The binder covers a helical face of a four helix bundle protein from Clostridium. Most of this surface belongs to one long helix near the C-terminus, where leucine, isoleucine and methionine side chains lie among lysines and an aspartate, with neighbouring helices forming the edges. All structures and outcomes here come from model predictions, and none from experiment.

Target sequence: MSKSILIEKSYQFSLDIVSLYYNMINNNEYTISKQILKSGTSIGANVREANFAESKADFIHKIKIAQKECSETIYWLDIIKDSNRMDYEVKKLHIDSLIIMKILCNTIKSIKLNKNSLP

Starting binder, an 86-residue minibinder: SPEILQELVRTLFRILNKLDNGEATEEDMREFKDALAGFLRLAFGDDDDDDDDDDDGGDEALDELARIVADDPEARQYLRRLLRAQ

A model of the two together, with the target as the first chain:
């Protein structure tokens, strides 16, 4: 498996999201927890699929899906942070999601500038 | 370029220290955001650092990240750990 910083960070982020999910369901939160689990783990899944891209367009498409999932994940983390009815520690996840979003954007910019033929 | 990366890291530590002391200015924060963008590009992104001017979703994420770090000592501590790994 090719070792990529984006792949590694998005995978560790997925593991941290799973930990949040179990903390939430252990506290009887079953609705937002499902949403953030799905979106949060989909970031890394799409990053990994992009590794098998057959074209620049295919690669960009997969990374854009990861961006969409990351944006949704940031939204759920904001909801958890700002709600006075939910008391979960999400500071590290929030920072990591913003870092991952910047890395995803940088990745697309690099490919569009034609720095490499195919990642 | 290891030299550019180390210069960015030094800039980030300097401004983090100013934030801890309540001494960071608006100019310091603009410099912080620029250094943070460069750091994330060089440490976690591609090898080319000569053009970084237009990045819609990335600019918004960078702005939010800078705001969190400016407001939260724990966020500053986490960023310091990321910087030390370089």
């Amino acid at each position: 498996m090719s070792k990529s910083i984006l792949i590694e960070k998005s995978y560790q982020f997925s593991l941290d999201i799973v930990s949040l999910y179990y903390n939430m369901i252990n506290n009887n939160e079953y609705t937002i927890s499902k949403q953030i689990l799905k979106s949060g783990t989909s970031i890394g899944a799409n990053v990994r699929e992009a590794n098998f891209a057959e074209s620049k367009a295919d690669f960009i498409h997969k990374i854009k899906i990861a961006q969409k999932e990351c944006s949704e994940t940031i939204y759920w983390l904001d909801i958890i942070k700002d709600s006075n009815r939910m008391d979960y520690e999400v500071k590290k996840l929030h920072i990591d999601s913003l870092i991952i979003m910047k890395i995803l954007c940088n990745t697309i910019k690099s490919i569009k500038l034609n720095k490499n033929s195919l990642p | 370029s290891p030299e550019i990366l180390q210069e960015l890291v030094r800039t980030l530590f300097r401004i983090l220290n100013k934030l801890d002391n309540g001494e960071a200015t608006e100019e310091d924060m603009r410099e912080f955001k620029d250094a943070l963008a460069g750091f994330l590009r060089l440490a976690f992104g591609d090898d080319d650092d000569d053009d970084d001017d237009d990045d819609d979703g990335g600019d918004e994420a960078l702005d939010e990240l800078a705001r969190i770090v400016a407001d939260d000592p724990e966020a500053r501590q986490y960023l310091r750990r990321l910087l030390r790994a370089q």

The binder meets the target with helices 2, 3 and 4 and with an aspartate-rich loop following helix 2. Each design is built on the best so far, called the reference, which is initially the starting binder. Edited residues always belong to the binder, and the partners they touch belong to the target.

The first design combines L40Q, R41N, D50W and E64M. L40 rests against target K102, R41 grazes N106, D50 has no regular partner, and E64 lies on L98 near the like-charged D78. In this variant, predicted recognition of the target is far poorer than in the reference. No reliable placement emerges, so there are no new contacts to read. A polar glutamine may suit the hydrocarbon stem of K102 poorly, but any of the edits could be responsible.

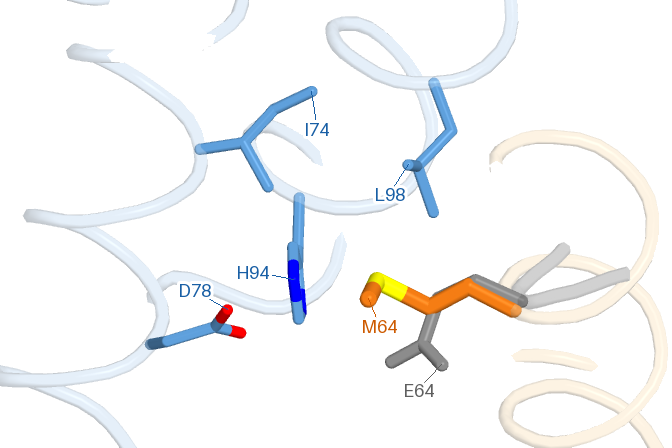
E64M near target I74, D78, H94 and L98, with the old side chain gray, the new one orange and target residues blue. Throughout, dashed lines are the polar contacts of just the one model drawn; the text goes by what most predictions agree on, which may be fewer bonds.

Next come F44S, D55N, L65M and D72E. F44 sits against target I5, K9 and I103, and L65 against I95 and L98, while D55 and D72 form salt bridges with K102 and K91 respectively. The combination appears to impair predicted binding. S44 only brushes I5 and I103, N55 trades its salt bridge for contact with C105, M65 lies on L98 and I99, and E72 retains K91. Binder D46 also loses a hydrogen bond to target S110. Removing a large ring from a hydrophobic patch is a plausible cost.

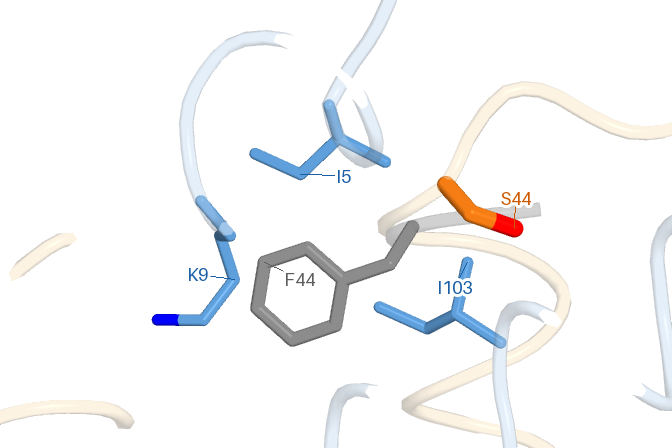
F44S with target I5, K9 and I103.

Another design carries A37G, D50A, D51N and L65I. A37 grazes target K102 and D51 grazes K109, D50 has no lasting contact, and L65 covers I95 and L98. Introduced into the reference, these edits produce a predicted gain in binding, and all are carried forward. I65 now covers L98 and I99, and binder L62 settles against target K102. G37 remains marginal, while A50 and N51 have no stable partners. A better hydrophobic fit or less repulsion within the acidic loop could explain the gain, although the methionine made the same shift toward I99 in a weaker design.

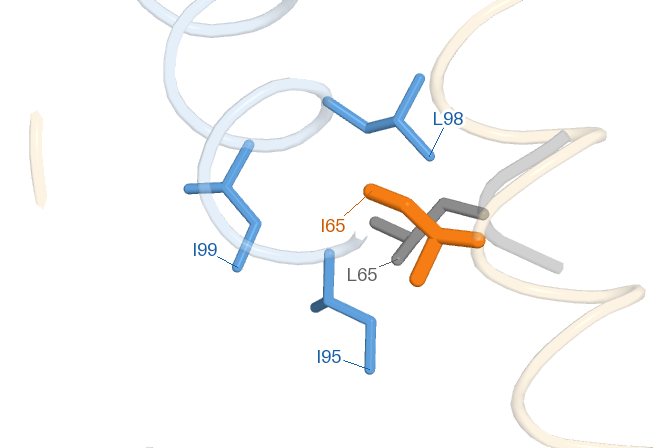
L65I with target I95, L98 and I99.

F44Y and G57I follow. In this reference F44 contacts target I5 and I103, and G57, at the start of helix 3, hardly reaches C105. Modelled recognition improves, and this design becomes the reference. Y44 spans I5, K9, I99 and I103, while I57 lies against M101 and C105. Both edits probably help cover nonpolar surface, but their contributions cannot be separated. The gain comes even though binder E64 is again close to target D78.

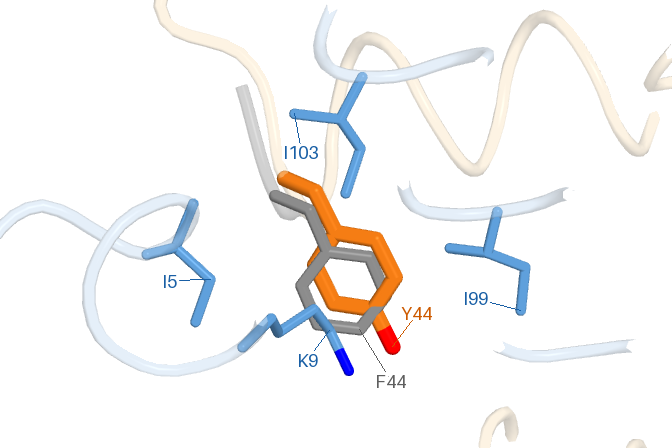
F44Y with target I5, K9, I99 and I103.

The next design makes Y44F, D47G, N51D and A75I. Y44 occupies the patch just described, D47 hydrogen bonds to target S110 and N114, N51 has a backbone hydrogen bond with K109, and A75 skims I95. Together they appear to weaken predicted binding. F44 lets go of I99, and both edited loop residues disengage. I75 gains K91 and I95, and binder I65 also reaches target I95, but this extra packing seemingly fails to repay the losses.

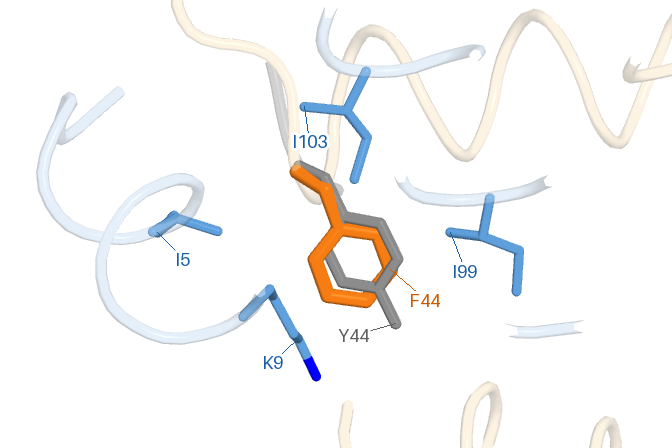
Y44F with target I5, K9, I99 and I103.

A50W and D52Y place aromatic rings in the loop, where both original residues only brush target K109. Added to the reference, they produce a loss in computed binding. W50 finds no consistent partner, whereas Y52 lies against K109, S110 and L113. Binder D53 and D54 gain polar contacts with target K109 and K102 respectively, but binder A61 leaves target L98. New loop contacts may be a poor exchange for the seating of helix 3.

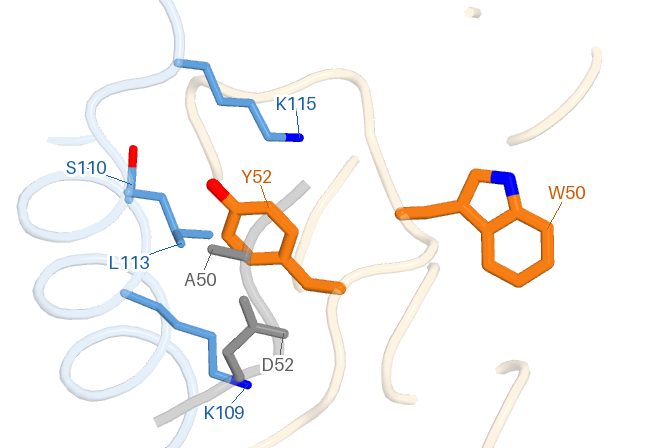
D52Y and A50W near target K109, S110, L113 and K115, with the old binder overlaid on the new pose.

Now take A50D and Y78H. A50 grazes target K109, and Y78, on helix 4, lies across K92, I95 and D96 and hydrogen bonds to D96. Predicted recognition is poorer than in the reference. H78 preserves the hydrogen bond but packs only against K92 and I95, and D50 has no steady partner. Binder A75 gains target I95, while binder Y44 loses target I99. The smaller ring or the restored loop charge could be at fault.

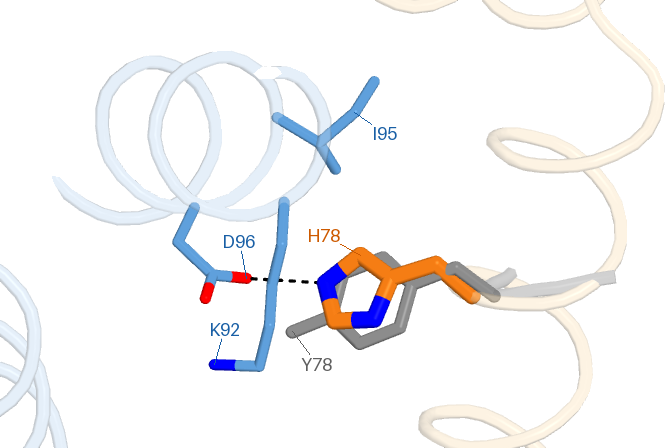
Y78H with target K92, I95 and D96.

L40V and E64Q alter the leucine resting on target K102 and the glutamate lying on L98 beside D78. The pair appears to improve predicted binding, and both edits enter the reference. V40 keeps its contact with K102. Q64 stays on L98 and now hydrogen bonds to D78, since an amide can donate to a carboxylate that a glutamate would repel. That is an appealing explanation, but the valine may matter too.

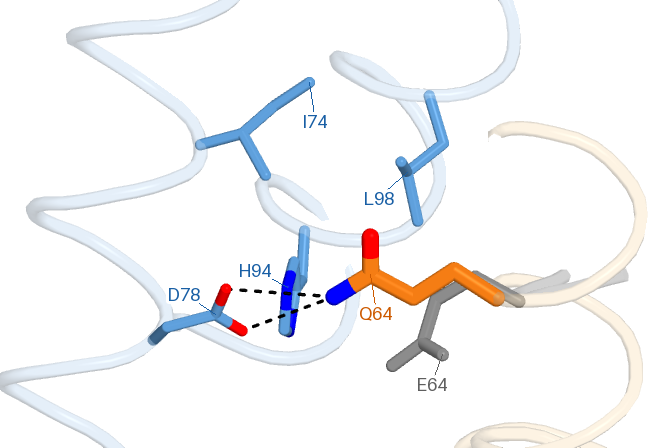
E64Q with target I74, D78, H94 and L98.

Y44R and I65R replace the tyrosine over target I5, K9, I99 and I103 and the isoleucine over L98 and I99. Introduced into the reference, they produce a large predicted loss in binding. The binder no longer has a dependable pose. Most likely, charged groups are costly to bury on these hydrophobic patches, especially with target lysines nearby.

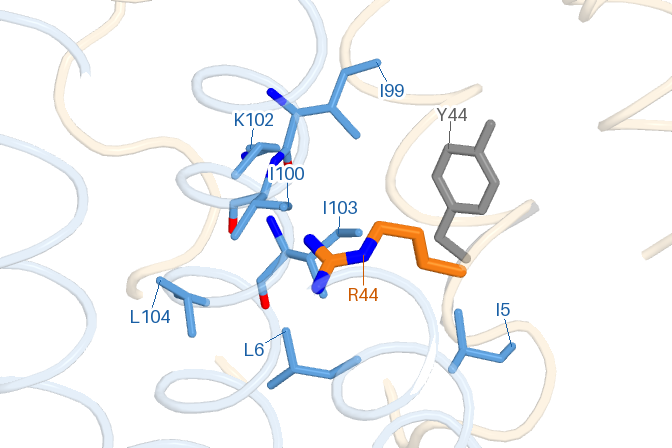
Y44R, overlaid on the earlier design's pose, with target I5, L6, I99, I100, K102, I103 and L104.

The following design has D46L, D55E, Q64R and L82M. D46 skims target S2 and K3, D55 rests on C105, Q64 engages D78 and L98, and L82 just reaches I99. Modelled recognition falls below that of the reference. R64 keeps L98 and forms a salt bridge with D78, L46 meets S110, and M82 meets I99, while E55 leaves C105 and only grazes K109. These mostly attractive contacts do not explain the decline, a reminder that adding a salt bridge guarantees nothing.

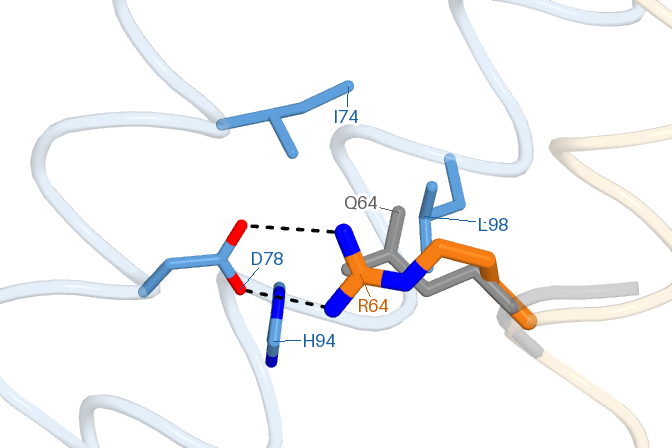
Q64R with target I74, D78, H94 and L98.

Consider A43T, D46I, Q64Y and E74A. A43 lightly touches target I5, D46 lightly touches S2 and K3, Q64 engages D78 and L98, and E74 forms a salt bridge with K91. The set appears to impair predicted binding. Y64 retains the hydrogen bond and packs against D78 and L98, and T43 and I46 remain peripheral. A74 has no partner, making the lost charge pair with K91 a reasonable suspect.

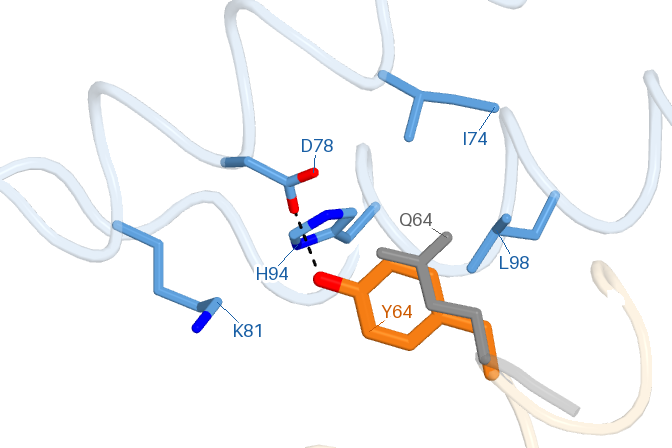
Q64Y with target I74, D78, K81, H94 and L98.

D46E, D52G, D55K and Y78K come next. D46 skims target S2 and K3, D52 has a backbone hydrogen bond with K109, D55 rests on C105, and Y78 engages K92, I95 and D96. In the reference background, they produce a large loss in computed binding. E46 gains N106 and a hydrogen bond to S110, but G52 and K55 disengage, and K78 keeps only K92. Losing the ring's packing and hydrogen bond probably hurts, as may bringing lysines to a lysine-rich surface.

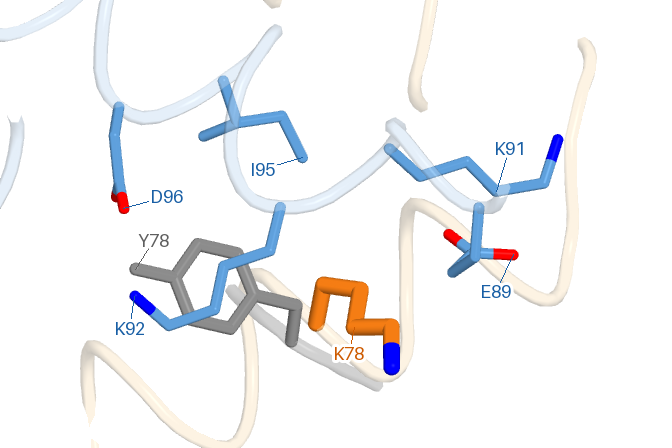
Y78K with target E89, K91, K92, I95 and D96.

Another design combines V40G, D46S, D47S and G58F. V40 lies on target K102, D46 grazes S2 and K3, D47 now has no regular partner, and G58 sits just within reach of K102 and C105. Predicted recognition is much poorer, and the binder cannot be placed with confidence. Glycine may remove packing and loosen helix 2, while phenylalanine may not fit the space at position 58.

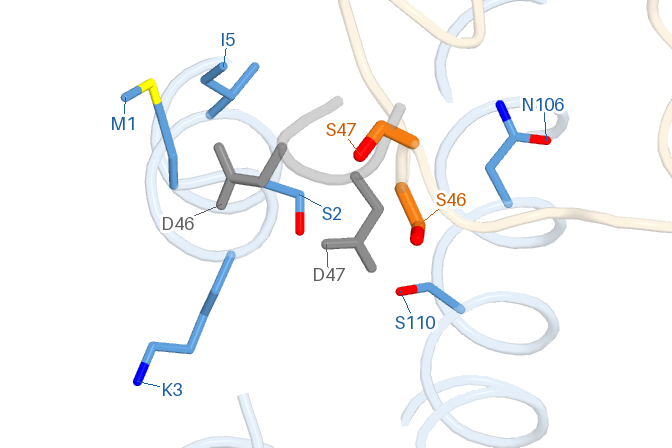
D46S and D47S, overlaid on the earlier design's pose, with target M1, S2, K3, I5, N106 and S110.

D34K, D46G, A75S and Y78H are then made together. D34 and A75 have no lasting partners, D46 skims target S2 and K3, and Y78 engages K92, I95 and D96. They appear to have little effect on predicted binding, and the reference stands. H78 keeps K92, I95 and the hydrogen bond to D96, and S75 meets I95. K34 stays unengaged, and G46 grazes N106 and S110. Histidine seems able to do much of the tyrosine's job.

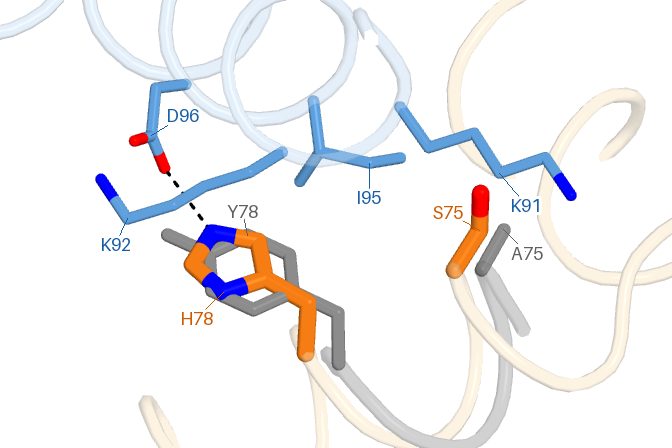
Y78H and A75S with target K91, K92, I95 and D96.

P73A and Y78H pair an edit at a proline that has no steady target contact with the same replacement of the ring over K92, I95 and D96. Introduced into the reference, they produce essentially no net change in predicted binding, and neither is kept. A73 stays unengaged, H78 reproduces the tyrosine's contacts, and binder I65 and A75 pick up target I95. This tolerance hints that A50D contributed to the earlier loss with histidine, though the reference has changed since.

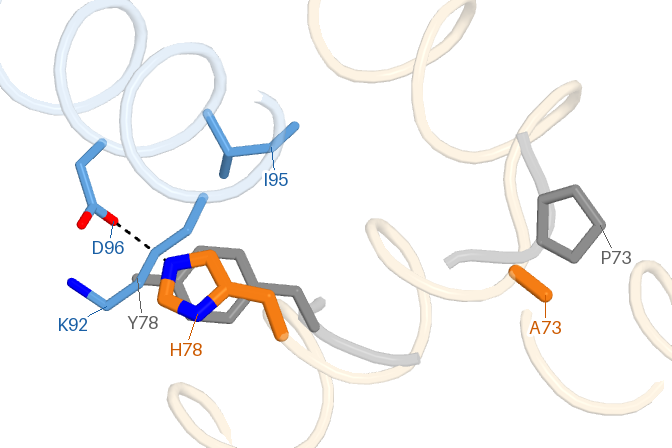
Y78H and P73A with target K92, I95 and D96.

D47E and Q64E lengthen an unpartnered loop residue and replace the amide that bonds to target D78 and lies on L98. Modelled recognition is about equal to that of the reference, which is retained. E47 finds no partner, and E64 keeps L98 while facing the like charge of D78 again. The hydrogen bond therefore seems to be worth little alone, and L40V may have mattered to the earlier gain.

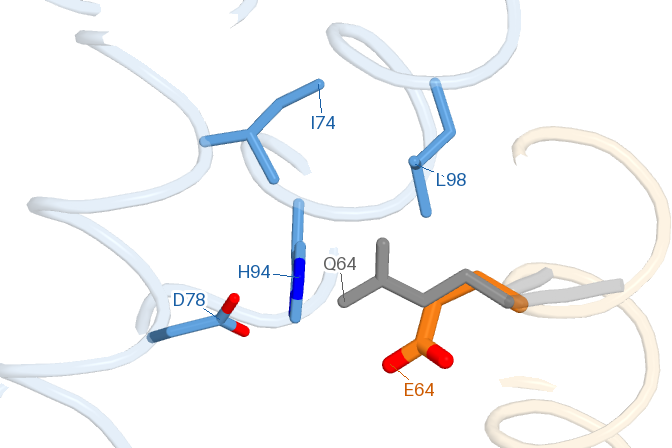
Q64E with target I74, D78, H94 and L98.

A61W and Q64Y enlarge the alanine against target L98 and M101 and the glutamine engaging D78 and L98. They appear to impair predicted binding severely. W61 keeps the alanine's partners and adds I74, but Y64 makes no hydrogen bond to D78. Binder D55, I57 and L62 lose target C105, M101 and K102 respectively. Since the earlier design with Y64 suffered less, the tryptophan is the likelier cause, perhaps by wedging helix 3 away.

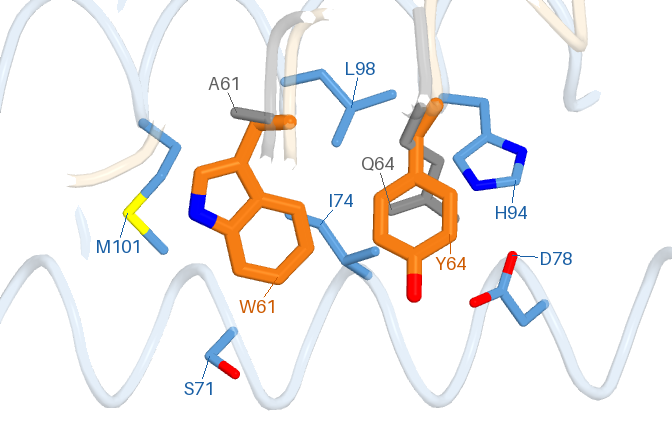
Q64Y and A61W with target S71, I74, D78, H94, L98 and M101.

The best design overall carries A37G, L40V, F44Y, D50A, D51N, G57I, E64Q and L65I. Its predicted binding is far better than that of the starting binder, and its interface is modelled with confidence.

Final binder: SPEILQELVRTLFRILNKLDNGEATEEDMREFKDALGGFVRLAYGDDDDANDDDDDIGDEALDQIARIVADDPEARQYLRRLLRAQ

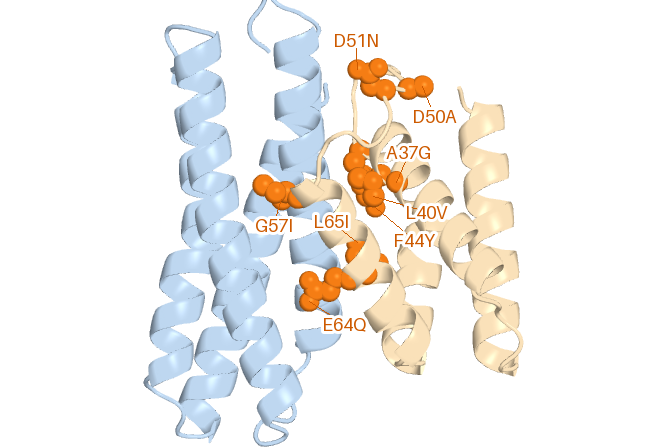
The final complex, with the target pale blue, the binder pale orange and side chains that differ from the start shown as orange spheres.

The predictions favor a binder that closely covers this target's hydrophobic stripe. That means an aromatic ring at binder position 44 over target I5, K9, I99 and I103, and aliphatic side chains at 57 for M101 and C105, at 65 for L98 and I99, and at 68 for H94 and I95. Binder V40 and L62 supply nonpolar contact with target K102, and position 61 seems best kept small against L98 and M101.

Around the stripe, the favored designs have a hydrogen-bonding ring, tyrosine or histidine, at binder position 78 for target D96, and acids at 72 and 74 for target K91. Position 64 rests on target L98, with glutamine and glutamate faring similarly. The acidic loop reaches target C105, K109 and L113, but its contacts shift between designs and deserve less weight. Because the edits came in groups, the cautions are inferences: avoid charge at binder positions 44 and 65, serine at 44, glycine or glutamine at 40, lysine at 55 and 78, and bulky rings at 50, 58 and 61.